The site on this NADP oxidoreductase posed a mixed chemical problem. It consisted mostly of loops, where exposed backbone called for hydrogen-bond partners and small nonpolar patches lay among several arginines. All structures and outcomes were computed rather than measured, with each substitution judged by how a structure prediction model scored the interface.

Target sequence: MRIGIVGAGHIGGTAAKLFVGAGHQVTVSNSRGPESLASLVASLGPKARAAIPPEAIRFGDVVLLAVPWRRKEELPAADLFTGKIAIDAMNAYSAVGRVEDLGEGTSSEEVAKRMPKARLVKAFNTMGWKTLETGSRPKGEDRLAIFLAGDDREAKSVVAKLIEEIGFAAIDTGSLREGGRRQQPGSPIYGRPLTAPQARDILR

Starting 77-residue minibinder: MPTWRERLRAILARVFRRYDELLEEAEAAGDRARARRVRRGARDHAFFVEQEVDEEKREMVDEFTEDALRDLMDQVR

Helix 2 of the binder lay against target Y93–G97, M127–W129 and G186–G191. Helix 3 faced target G9, H10, R32 and R70, while helix 4 met target V96–V99. Each mutant was made from the template, the best design up to that point.

## Mutant 1: R5E/E52Q/E56D

Binder E56, in helix 3, touched target G9 and hydrogen-bonded to N30 and R32; binder R5 (helix 1) and E52 (loop) had no stable partners. Computed binding fell sharply, and no reliable pose emerged. The shorter aspartate may have failed to reach target N30, although the three effects could not be separated.

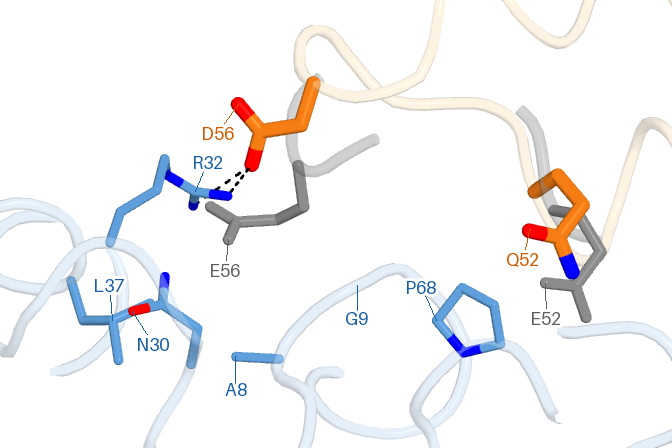
E56D and E52Q near target G9, N30, R32 and P68, with old side chains gray, new ones orange and target residues blue. Dashes in these pictures mark polar contacts in a single prediction; the text follows the consensus of the predictions, so the two can differ.

## Mutant 2: F47Y/D54N/M60F

Binder F47, in helix 2, rested on target M127, G128, Y190 and G191. In helix 3, D54 hydrogen-bonded to the target H10 backbone and M60 grazed target R70 and A95. The calculation strongly disfavored this mutant and could not place it with confidence. An added hydroxyl at 47, lost charge at 54 or extra bulk at 60 could each have been responsible.

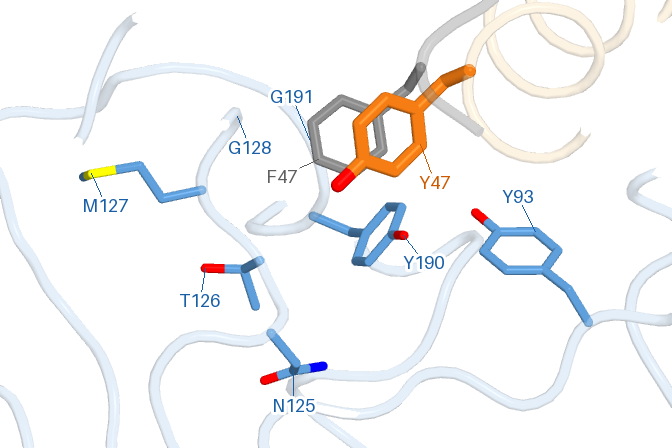
F47Y laid onto the earlier pose, among target M127, G128, Y190 and G191.

## Mutant 3: L72I

Binder L72, in helix 4, lay against target R98. Computed binding was essentially unchanged, and the template was kept. Isoleucine also reached target V96, but this added nonpolar contact apparently counted for little.

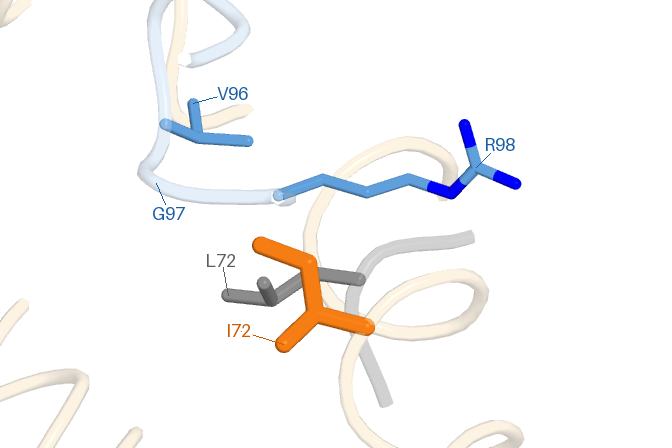
L72I beside target V96, G97 and R98.

## Mutant 4: F48M/M60I/L72I

The ring of binder F48, in helix 2, covered target Y93, V96 and G97, while M60 skimmed target R70 and A95 and L72 met target R98. The mutant was far inferior by the score, with no dependable pose. Since L72I alone had been tolerated, loss of the flat ring at 48 or branching at 60 was the likelier cause.

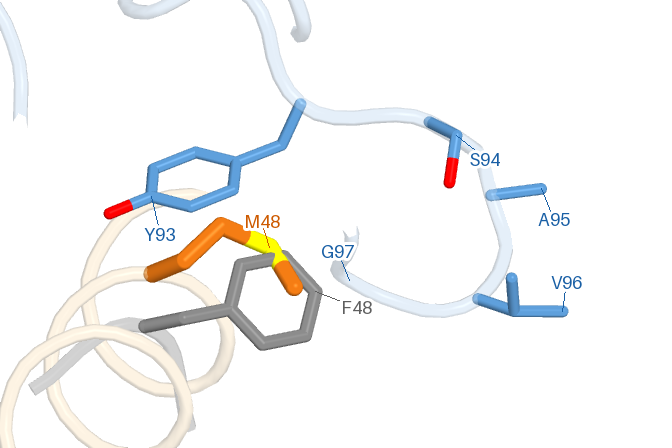
F48M against the target loop from Y93 to G97.

## Mutant 5: F47Y/F64L/L72F

Binder F47 bridged the target's M127 and Y190 loops, loop residue F64 touched target V96, and L72 touched target R98. Computed binding dropped steeply, leaving the binder's placement uncertain. F47Y, shared with mutant 2, may have put a hydroxyl where it lacked a partner, but it was never tested alone.

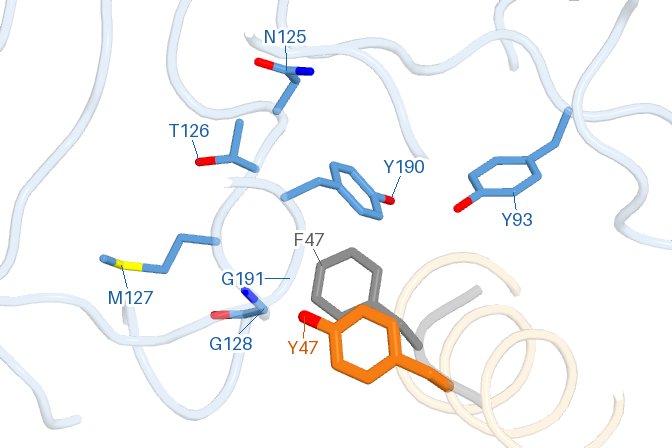
F47Y with target Y93, M127, G128, Y190 and G191.

## Mutant 6: R43H/H45Y/R58Q

In binder helix 2, R43 had no lasting contact and H45 hydrogen-bonded to the target V96 backbone. In helix 3, R58 sat near the like-charged target R32. This mutant was far superior by the score and became the template.

H43 now met target G191, and Y45 kept the backbone bond while also covering target G97. Binder E56 traded its hydrogen bonds for salt bridges to target R70 and R71, and E59 gained one to R70. Removing two positive charges plausibly eased repulsion from this arginine-rich site, and the rings may have suited its flat glycine surfaces, though no single substitution could be credited.

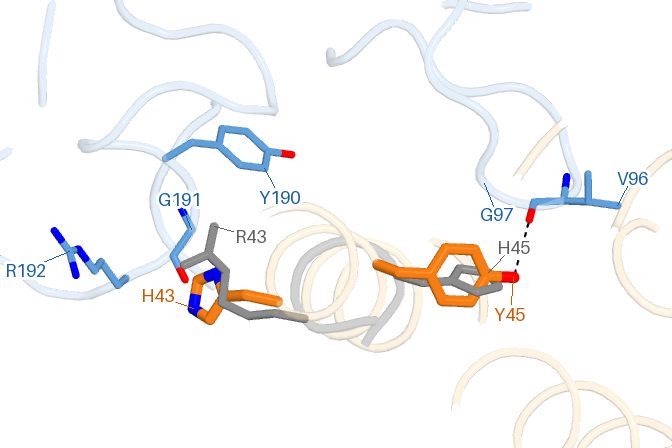
H45Y and R43H with target V96, G97, Y190, G191 and R192.

## Mutant 7: H43R/M60Y/Q75E

Binder H43 touched target G191, M60 touched target V96, and Q75, in helix 4, hydrogen-bonded to the target V99 backbone. The combination was heavily disfavored by the calculation. R43 lost its contact, E75 lost its hydrogen bond, and Y60 bonded to the target V96 backbone while binder Y45 let go. The tyrosines may have competed, and glutamate cannot donate a hydrogen bond as glutamine does.

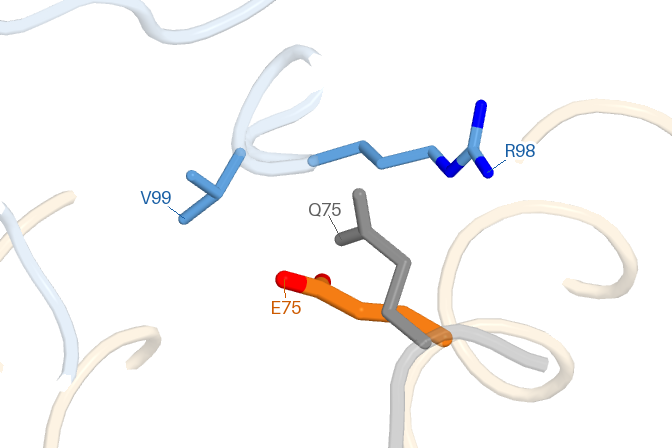
Q75E beside target R98 and V99.

## Mutant 8: E50I/Q51L/E55Y

At the end of binder helix 2, the E50 backbone bonded to target W129, and Q51 bonded to the backbone of target M127 and W129. E55, in helix 3, lay on target G9 and H10. Computed binding went far down, and no trustworthy pose remained. Leucine could not have supplied the amide's hydrogen bonds, a plausible cause that was not isolated.

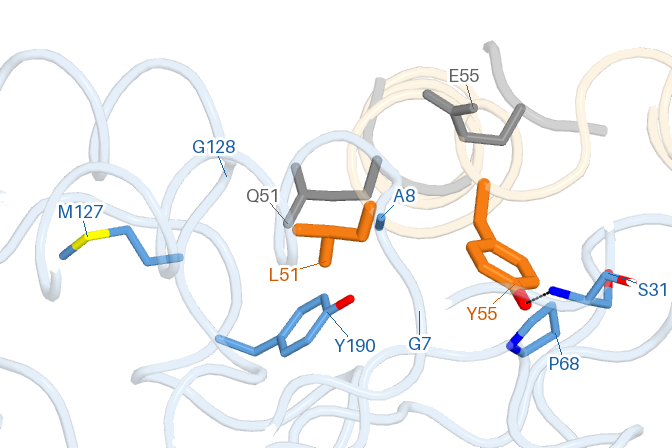
Q51L and E55Y among target A8, S31, P68, M127 and G128.

## Mutant 9: R40K/E50D/E59Y

Binder R40, in helix 2, hydrogen-bonded to the target G186 backbone, and the E50 backbone to target W129. E59, in helix 3, paired with target R70 and R71 and touched A95. By the score, the mutant was markedly inferior. K40 bonded instead to the backbone of target S187 and Y190, D50 kept its bond, and Y59 merely leaned on target R70. Binder Y45 also lost its hydrogen bond, suggesting that the lysine or the bulky tyrosine had shifted the fit.

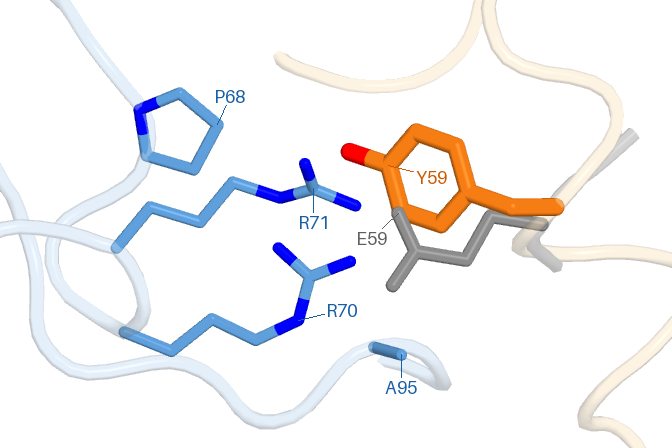
E59Y near target P68, R70, R71 and A95.

## Mutant 10: V53T

Binder V53, in the loop between helices 2 and 3, had no consistent target contact. Computed binding rose greatly, and V53T was carried forward. T53 touched target G9 and binder A68 met target V96, although E56 lost its salt bridges and Q51 its bond to target M127. The contacts did not readily explain so large a gain; a hydroxyl may have suited the nearby exposed backbone better than a methyl group.

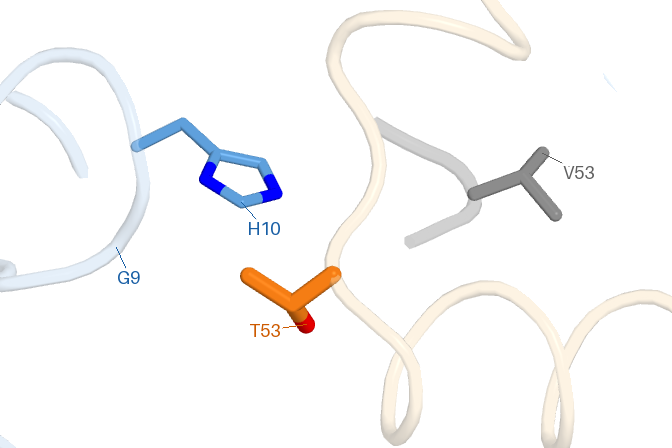
V53T near target G9 and H10, with the old binder laid onto the new pose.

## Mutant 11: E52Q/M60L/L72I

In this template, binder E52 formed a salt bridge with target R70, M60 brushed target A95 and V96, and L72 lay on target R98. The calculation favored the mutant, which became the template. Q52 gave up the salt bridge, and its backbone bonded to target H10. L60 settled on target V96, and I72 spanned target V96–R98. Closer nonpolar packing around V96 probably helped, although L72I alone had made no difference earlier.

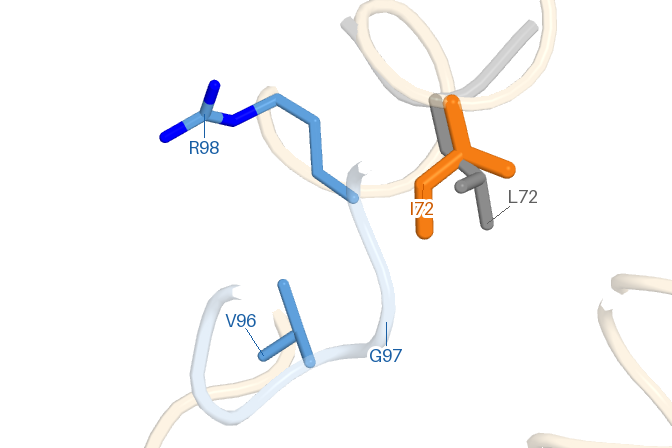
L72I along target V96, G97 and R98.

## Mutant 12: F47Y/F48G/L60F

Binder F47 sat between the target's M127 and Y190 loops, F48 covered target Y93, V96 and G97, and L60 adjoined target V96. The result was far inferior by the score and could not be positioned reliably. Glycine removed a broad packing surface and may have destabilized helix 2, but both accompanying residues had also appeared in disfavored mutants.

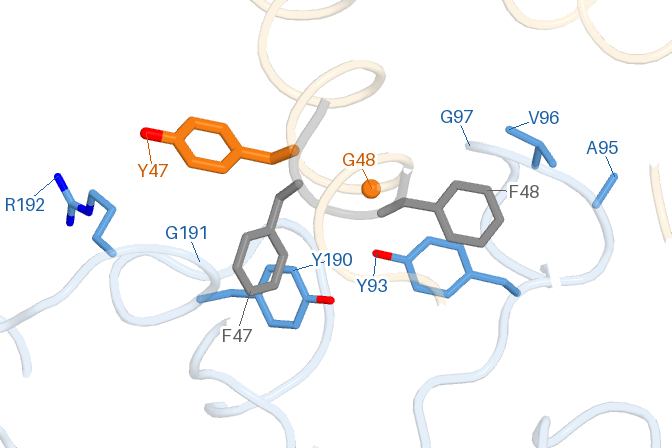
F47Y and F48G with target Y93, V96, G97, Y190 and G191.

## Mutant 13: Q52S

Binder Q52 hydrogen-bonded through its backbone to target H10. The calculation showed no clear preference, so Q52 stayed. Serine preserved the bond, as might be expected of a main-chain interaction. Renewed contacts of binder Q51 with target M127 and T53 with target G9 brought no evident benefit.

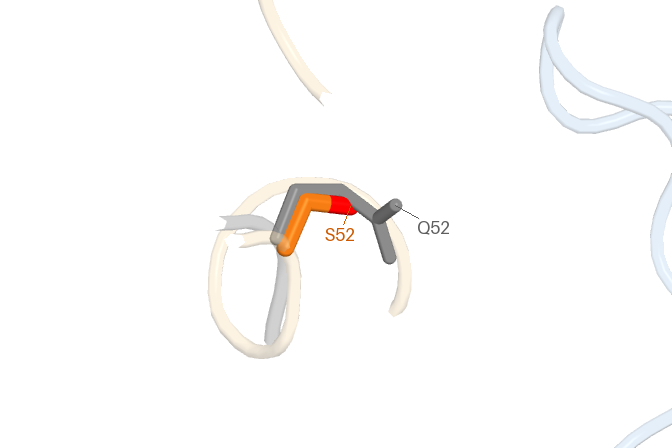
Q52S, with no target residue close enough to be drawn.

## Mutant 14: E59L

Binder E59 formed salt bridges with target R70 and R71 and rested on A95. Computed binding held level, and the template was retained. Leucine kept only the A95 contact, implying that the salt bridges contributed little net benefit. Loss of this charge alone was therefore unlikely to explain mutant 9.

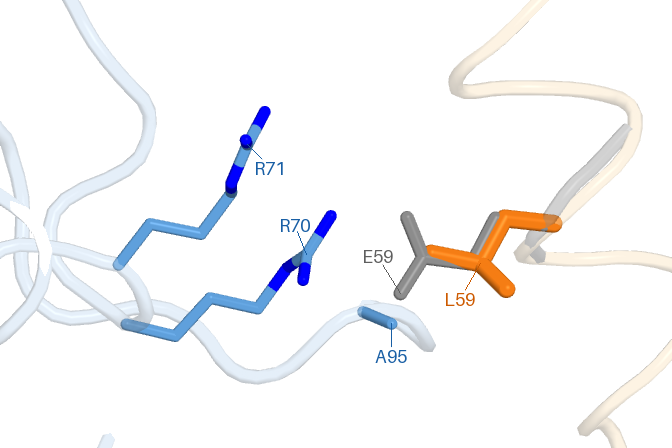
E59L beside target R70, R71 and A95.

## Mutant 15: E50D/E63K/D71L

The backbone of binder E50 bonded to target W129. E63 (helix 3) lightly touched target A95 and V96, as D71 (helix 4) did target R98. The mutant was comparable by the score and was not adopted. D50 kept the bond, K63 remained marginal, and L71 lay against target R98, suggesting that these positions placed few demands on their side chains.

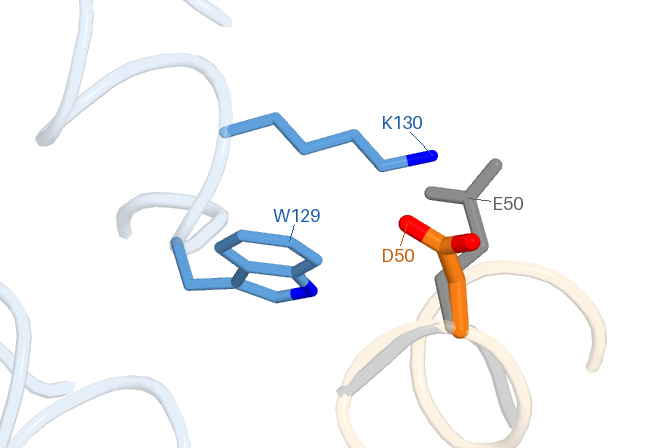
E50D near target W129 and K130.

## Mutant 16: F47R/T53S/E56T

Binder F47 contacted target M127, G128, Y190 and G191, whereas T53 only grazed target G9 and H10, and E56 target P68 and R70. Computed binding went down. R47 retained just a glancing contact with target G191, and binder H43 lost its hydrogen bond to that residue; S53 and T56 stayed peripheral. A flexible, charged side chain was probably a poor replacement for the phenyl ring.

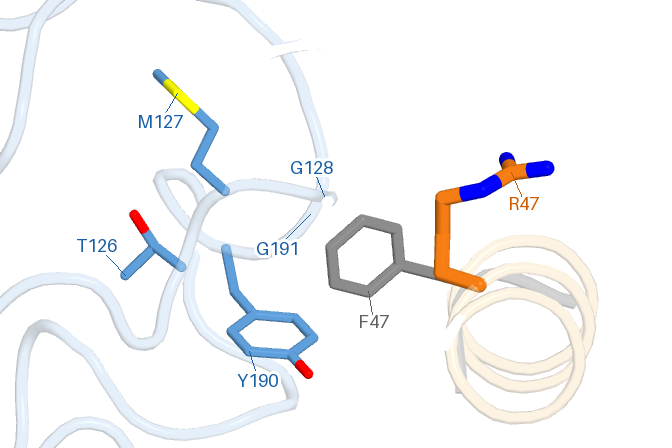
F47R among target T126, M127, G128, Y190 and G191.

## Mutant 17: D20R/E24R/E27L

Binder D20, E24 and E27 lay in helix 1, without persistent target contacts. The calculation was indifferent to the change, and the template stood. The new residues also made no steady contact, though binder Q52 lost its bond to target H10. Added positive charge seemed tolerable away from the interface.

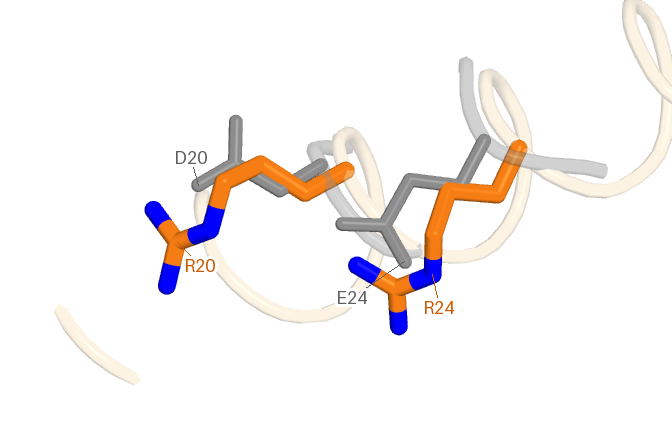
D20R and E24R, with no target residue near enough to be shown.

## Mutant 18: T53S

Binder T53 made only faint contact with target G9 and H10. Computed binding stayed about the same, and threonine was kept. Serine still brushed H10, consistent with the hydroxyl mattering more than the methyl group. This pointed to F47R or E56T as the source of the decline in mutant 16.

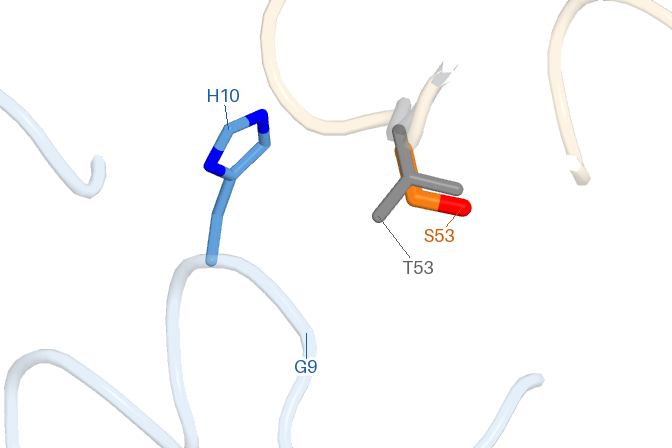
T53S beside target G9 and H10.

## The final design and the target's preferences

Mutant 11 was the best design overall. It carried R43H/H45Y/E52Q/V53T/R58Q/M60L/L72I, was far superior to the start by the score, and had a confidently predicted interface.

Final sequence: MPTWRERLRAILARVFRRYDELLEEAEAAGDRARARRVRRGAHDYAFFVEQQTDEEKQELVDEFTEDALRDIMDQVR

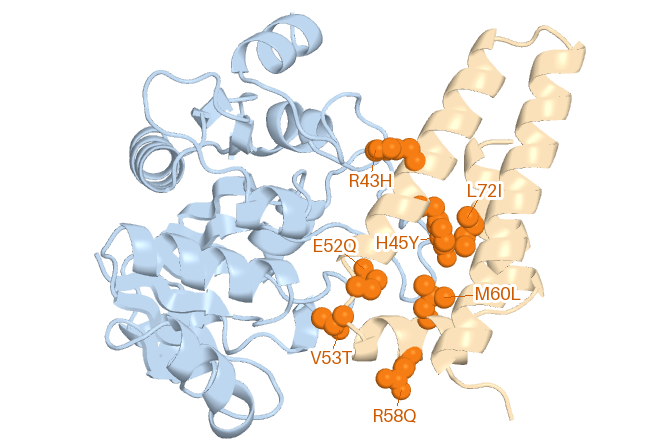
The final complex, with the target pale blue, the binder pale orange and side chains that differ from the start as orange spheres.

The predictions favored an interface carried by binder helix 2, with phenylalanines at 47 and 48, H43 and Y45 against target glycines, and R40, D44 and Q51 meeting the target's loop backbone. Nonpolar residues at binder positions 60, 64, 68 and 72 surrounded target V96, and Q75 supplied an amide for the target V99 backbone. A small hydroxyl-bearing residue at 53 gave the only gain traced to a single substitution; the other preferences were inferred from combined substitutions and contacts.

The calculation disfavored combinations that replaced either central phenylalanine, put an aromatic ring at 60, or removed the amide at 51 or 75. It also preferred designs without arginine at 43 and 58, while tolerating charge changes in helix 1 and at 59, 63 and 71. Overall, the predictions favored close packing and backbone hydrogen bonds over additional salt bridges.